# Redesigning a nanobody against a Chlorobiaceae TPR repeat

The target, a TPR repeat from Chlorobiaceae: MSGSVQFSTAILLLTLLLTAAEPAAGPLTAEEYYLSGKAKYHLKDYTGAIEDYNRAIELAPEVAKFFGSRGAAKRKLGDKRAAIADAQQAARLGDRQAQRILRFFGYDW

The starting nanobody, numbered sequentially along its chain: QLQLVESGGGLVQAGGSMRLSCAASRNIADLTVGWHRQAPGKQRELVAKIYLTDASYADSVKGRFTISRDNTKNTVYLQMNSLKVEDTAVYYCAAFNFETMDLYWGQGTQVTVSS

The two are predicted to dock like this:
Amino acid sequence: MSGSVQFSTAILLLTLLLTAAEPAAGPLTAEEYYLSGKAKYHLKDYTGAIEDYNRAIELAPEVAKFFGSRGAAKRKLGDKRAAIADAQQAARLGDRQAQRILRFFGYDW
Amino acid sequence: QLQLVESGGGLVQAGGSMRLSCAASRNIADLTVGWHRQAPGKQRELVAKIYLTDASYADSVKGRFTISRDNTKNTVYLQMNSLKVEDTAVYYCAAFNFETMDLYWGQGTQVTVSS
Repeated sequence: MSGSVQFSTAILLLTLLLTAAEPAAGPLTAEEYYLSGKAKYHLKDYTGAIEDYNRAIELAPEVAKFFGSRGAAKRKLGDKRAAIADAQQAARLGDRQAQRILRFFGYDW
Repeated sequence: QLQLVESGGGLVQAGGSMRLSCAASRNIADLTVGWHRQAPGKQRELVAKIYLTDASYADSVKGRFTISRDNTKNTVYLQMNSLKVEDTAVYYCAAFNFETMDLYWGQGTQVTVSS
């Protein structure tokens, strides 16, 4: 039998390994990362919440609530400057909750 | 809706004292209330806030200003002592509900401290 059959099998196995080894953006959607982050926030795992919100933002950077929620978690950790910056980005994206918080503390966005 | 009305502003000499009042149209005992100020050409800044009995202050006014509340009158006060020219600003009362994210502002009262 020809060696072309053996090459076709090897190419198929290599293709499967390459596609299996490089998932597009990880196993979850942006919304699934966001919901995971909210669950961690509720459990007071603010660092873990921020990590999940970072992944949600990487997948969908125009979603205001991801920045708003990450800012809230950073505030719980005492990182006031980073929390304000995230609230400002959420406000620029139209998040009215972020806008109200910033107005109360006297910040522009 | 909640209405806030500031009063008590005016002209005072440096070293003097003044008390601002923020009268609310309804009960505000469950809200965070803050005094903010905006000097000409400057950004608005939080000066003092109170939630229940917990008060906090900007560093620039600590030891000189005192925020307090009288819930029977739906009123929050800012007692300002040892006033400085740099305290000259429009002072605004704000009330904020962190549960609903509702934010309310007064119209402001001018405080002018002359040397």

All structures and binding outcomes here were computed, and none were measured.

Trial 1. Changing the binder's phenylalanine 96 to glutamine and leucine 103 to glutamate made predicted binding far looser than the starting design's. In CDR3, Phe96 had rested against the target's Arg100, Ile101 and Phe104, and Leu103 against Arg100 and Phe104. The variant could not be placed reliably, perhaps because polar side chains suited this greasy patch poorly. The start remained the working design.

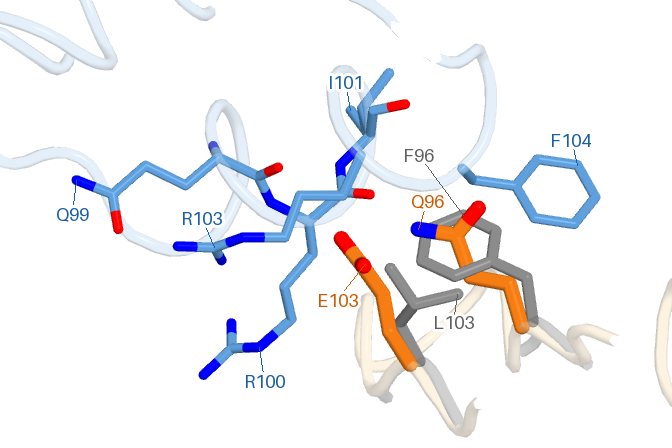
Phenylalanine 96 to glutamine and leucine 103 to glutamate, overlaid on the earlier pose, with old side chains gray, new ones orange and target residues, including Arg100, Ile101 and Phe104, blue. Each close-up shows one of several predicted models, with close polar atoms joined by dashes; only those that persist from model to model count as bonds in the text.

Trial 2. After threonine 32 to valine and methionine 101 to leucine, the binder was predicted to hold on far more loosely. Thr32 in CDR1 had touched target Phe104, while Met101 in CDR3 lay against target Gln97 and Ile101 and made a backbone hydrogen bond to Arg100. No dependable pose emerged, and neither replacement could be singled out.

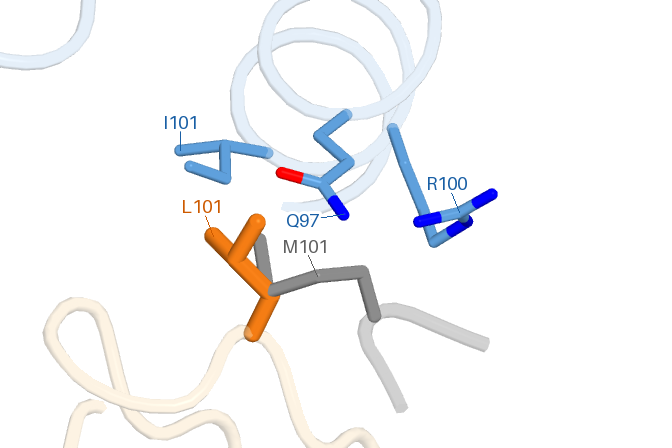
Methionine 101 to leucine, with target Gln97, Arg100 and Ile101.

Trial 3. The computed effect of glycine 34 to proline and phenylalanine 96 to histidine was strongly unfavorable. Gly34 in CDR1 had only grazed target Phe104. Proline may have strained the backbone, or histidine may have weakened the hydrophobic packing of Phe96, but the modelled complex was too uncertain to tell.

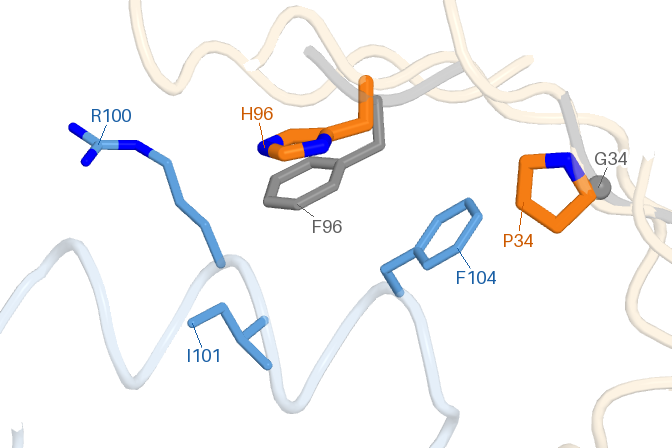
Glycine 34 to proline and phenylalanine 96 to histidine, overlaid on the earlier pose, with target Arg100, Ile101 and Phe104.

Trial 4. Built into CDR3, methionine 101 to tryptophan, aspartate 102 to glutamate and leucine 103 to tyrosine greatly loosened predicted binding. Asp102 had no lasting contact, but both its neighbors lay against the target helix bearing Arg100. Two large rings may have crowded that helix, although there was no trustworthy pose to show it.

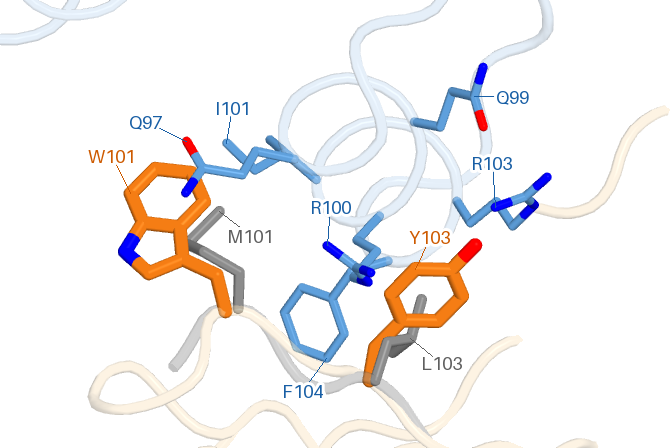
Methionine 101 to tryptophan and leucine 103 to tyrosine, overlaid on the earlier pose, with target Gln97, Arg100, Ile101 and Phe104.

Trial 5. With threonine 32 to valine, phenylalanine 98 to histidine and leucine 103 to valine, binding was expected to be stronger. Val32 kept the contact with target Phe104, and Val103 added target Ile101 to Arg100 and Phe104. In CDR3, His98 gave up target Phe105 and only brushed Arg75, while the binder's Phe96 picked up Phe105. The smaller side chains may have let the loop settle more snugly, and all three entered the working design.

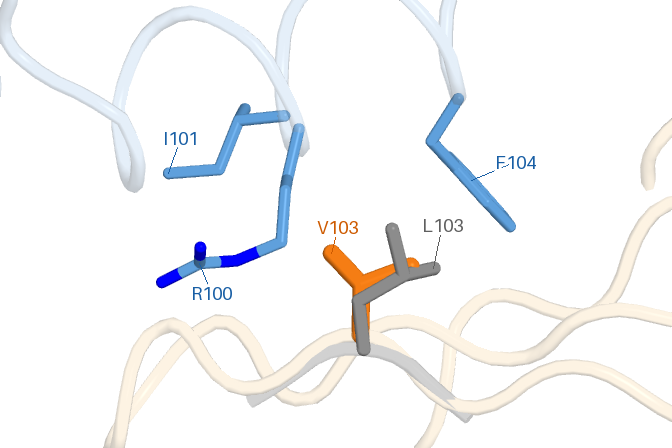
Leucine 103 to valine, with the old binder overlaid on the new pose beside target Arg100, Ile101 and Phe104.

Trial 6. On returning valine 103 to leucine, predicted affinity fell. Both residues touched target Arg100, Ile101 and Phe104, so the contacts did not explain the difference. The lone replacement did suggest that valine's shorter shape had contributed to the previous gain.

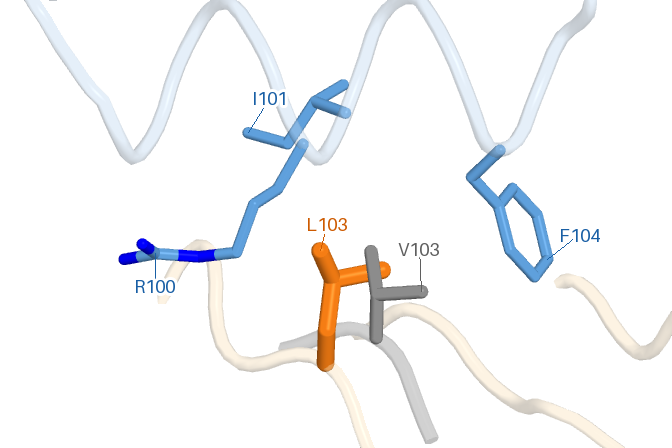
Valine 103 to leucine, with target Arg100, Ile101 and Phe104.

Trial 7. Leucine 31 to methionine and tyrosine 51 to glutamate gave a binder predicted to be tighter. Position 31 in CDR1 made no stable contact either way. In CDR2, Tyr51 had also lacked a partner, but Glu51 formed salt bridges with target Arg75 and Lys80. Pairing an acid with those positive charges was the likelier cause, though it was not tested alone. Both replacements were carried forward.

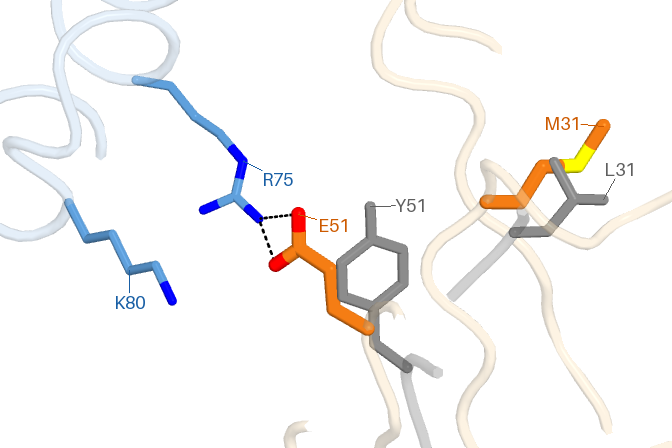
Tyrosine 51 to glutamate and leucine 31 to methionine, with target Arg75 and Lys80.

Trial 8. After aspartate 54 to tyrosine, alanine 94 to leucine and histidine 98 to glutamate, the modelled grip was far looser. Position 54 in CDR2 lost a faint contact with target Lys80, and Leu94 in CDR3 met target Phe104 as alanine had. Glu98 gained a salt bridge to target Arg75, and the binder's Val32 reached target Phe105. These gains did not account for the decline, which may have come from extra bulk at 94.

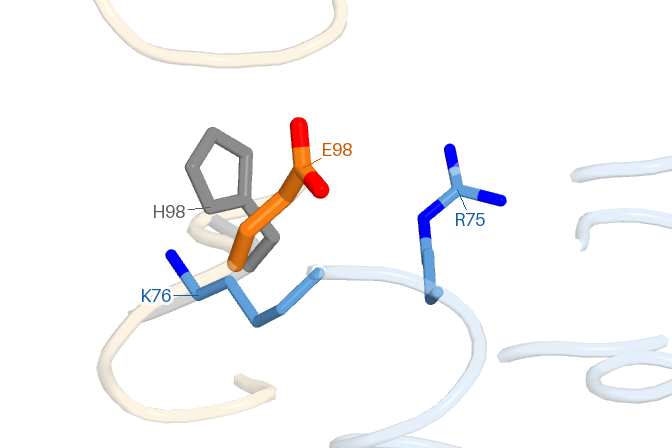
Histidine 98 to glutamate, with target Arg75 and Lys76.

Trial 9. The predicted effect of valine 32 to threonine and methionine 101 to isoleucine was unfavorable. Thr32 still met target Phe104, but brought a hydroxyl to a nonpolar contact. Ile101 of the binder stayed against target Gln97 and Ile101, yet lacked the backbone hydrogen bond that Met101 now made to Gln97. Either change could have been responsible.

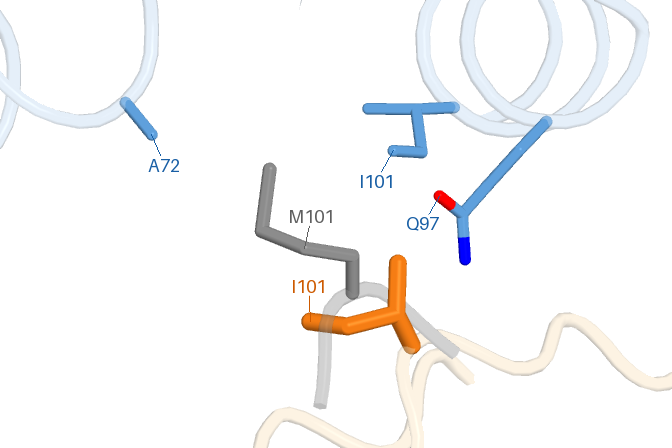
Methionine 101 to isoleucine, with target Ala72, Gln97 and Ile101.

Trial 10. Introduced together, lysine 49 to phenylalanine, glutamate 51 to tryptophan and glutamate 99 to tryptophan sharply weakened computed binding. Lys49 in CDR2 had leaned on target Phe105, Glu51 had paired with target Arg75 and Lys80, and Glu99 in CDR3 with target Lys76. The variant found no convincing position, plausibly because aromatic rings could not replace those salt bridges.

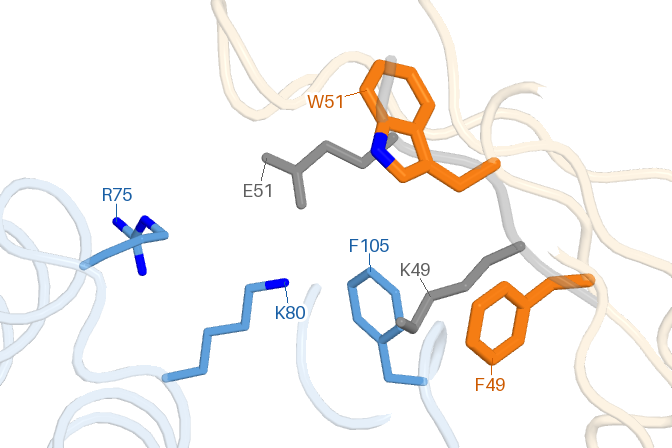
Glutamate 51 to tryptophan and lysine 49 to phenylalanine, with target Arg75, Lys80 and Phe105.

Trial 11. For alanine 94 to leucine alone, binding was expected to be far weaker. Both side chains touched target Phe104, so the cause was probably fit, with room for little more than a methyl group. This replacement could by itself have explained the loss in trial 8.

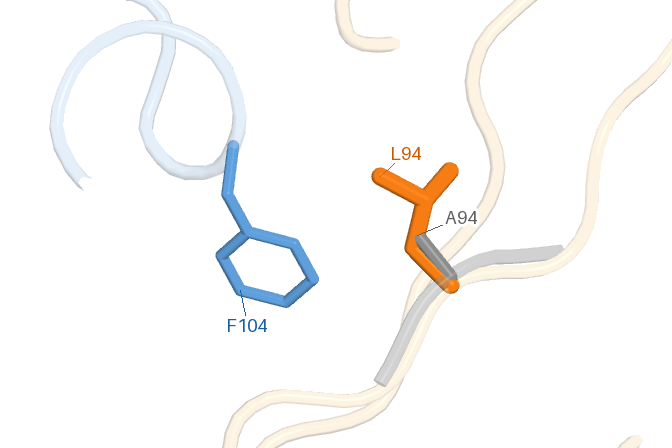
Alanine 94 to leucine, with target Phe104.

Trial 12. With histidine 98 to aspartate, predicted affinity rose sharply. His98 had only skimmed target Lys76, whereas Asp98 lay against target Arg75 and formed a salt bridge with it. The binder's Phe96 also gained contact with that arginine. A short acid apparently suited this basic patch, and Asp98 joined the working design.

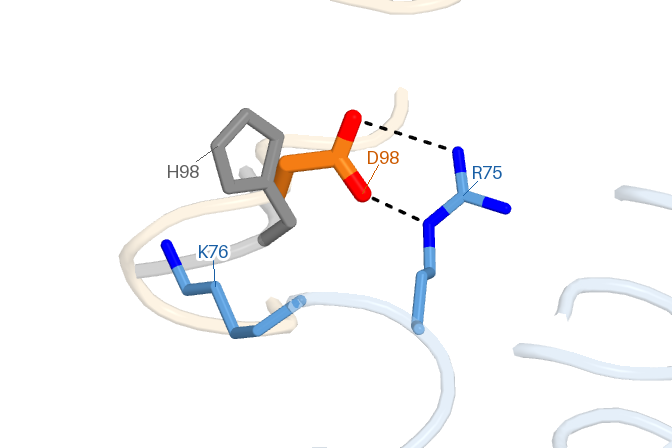
Histidine 98 to aspartate, with target Arg75 and Lys76.

Trial 13. Phenylalanine 96 to tyrosine, aspartate 98 to glutamine and valine 103 to leucine left predicted binding far looser. Tyr96 kept the hydrophobic contacts but lost target Arg75, and neutral Gln98 offered that arginine a hydrogen bond in place of a salt bridge. Leu103 traded target Ile101 for Arg100. Each may have contributed.

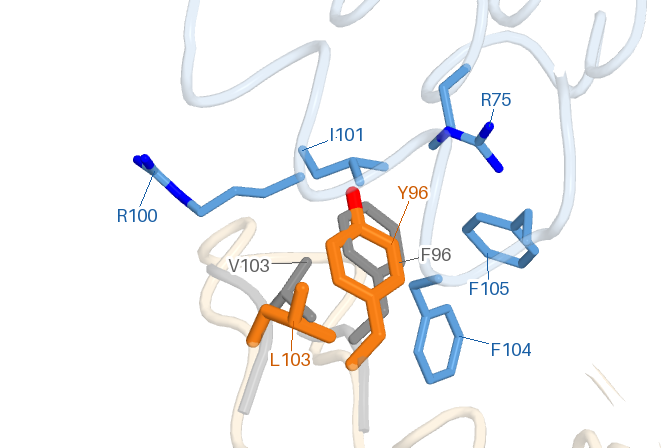
Phenylalanine 96 to tyrosine and valine 103 to leucine, with target Arg75, Arg100, Ile101, Phe104 and Phe105.

Trial 14. After valine 33 to leucine, the binder was predicted to hold on about as tightly as before. This CDR1 position scarcely reached target Phe104 with either side chain, which probably explained the indifference. The working design kept valine.

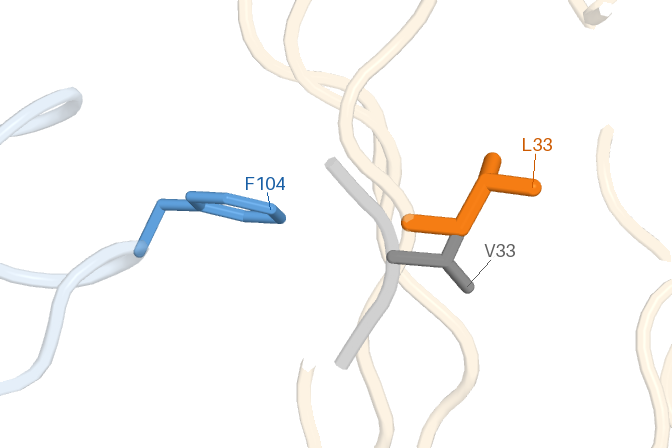
Valine 33 to leucine, with target Phe104.

Trial 15. The modelled effect of glutamate 99 to tyrosine, threonine 100 to isoleucine and aspartate 102 to asparagine was unfavorable. CDR3 positions 100 and 102 only grazed target Gln97, before and after. Tyr99 lost the salt bridge to target Lys76, the most plausible cause among the three.

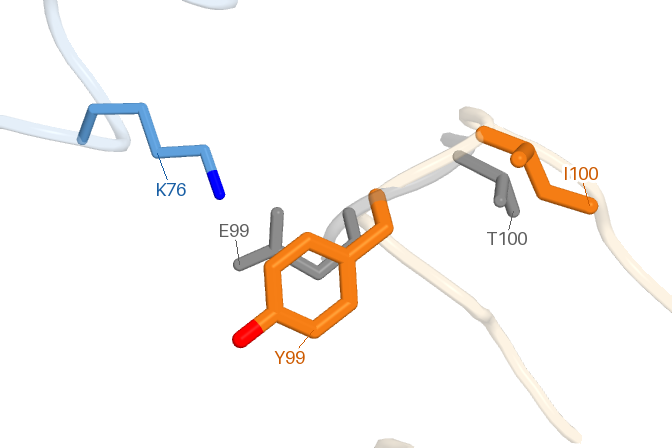
Glutamate 99 to tyrosine and threonine 100 to isoleucine, with target Lys76.

Trial 16. Placed alone in the current working design, valine 103 to leucine greatly loosened predicted binding. Leu103 kept target Phe104 but shifted from Ile101 to Arg100, and the binder's Met101 also lost target Ile101. The longer side chain seemed to disturb its neighbor's packing as well as its own.

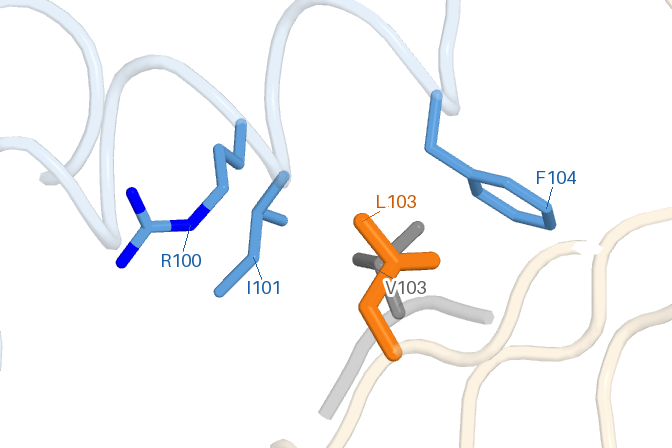
Valine 103 to leucine, with target Arg100, Ile101 and Phe104.

The best design came from trial 12 and carried Met31, Val32, Glu51, Asp98 and Val103. It was predicted to bind far better than the start, with a confidently modelled interface.

Its sequence: QLQLVESGGGLVQAGGSMRLSCAASRNIADMVVGWHRQAPGKQRELVAKIELTDASYADSVKGRFTISRDNTKNTVYLQMNSLKVEDTAVYYCAAFNDETMDVYWGQGTQVTVSS

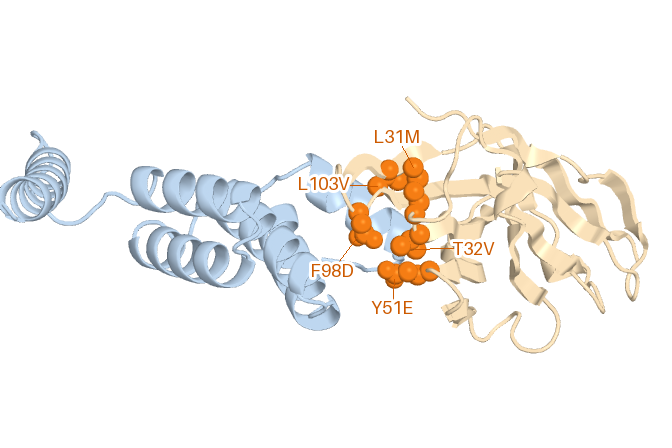
The final complex, with the target pale blue, the binder pale orange and side chains that differ from the start as orange spheres.

The predictions favored a close hydrophobic fit around the target's Ile101, Phe104 and Phe105. The binder supplied it with phenylalanine at 96, methionine at 101, compact valines at 32 and 103, and a small alanine at 94. Its Leu46 and Lys49 rested on target Phe105, and its framework His36 hydrogen-bonded to the backbone of target Phe104.

They also favored acids facing the target's basic patch: binder Glu51 toward Arg75 and Lys80, Asp98 toward Arg75, and Glu99 toward Lys76. Single replacements supported Ala94, Asp98 and Val103, while the other preferences rested on contacts or grouped changes. The clearest thing to avoid was leucine at 94 or 103, followed less certainly by removing those acids, making position 96 more polar or replacing Met101.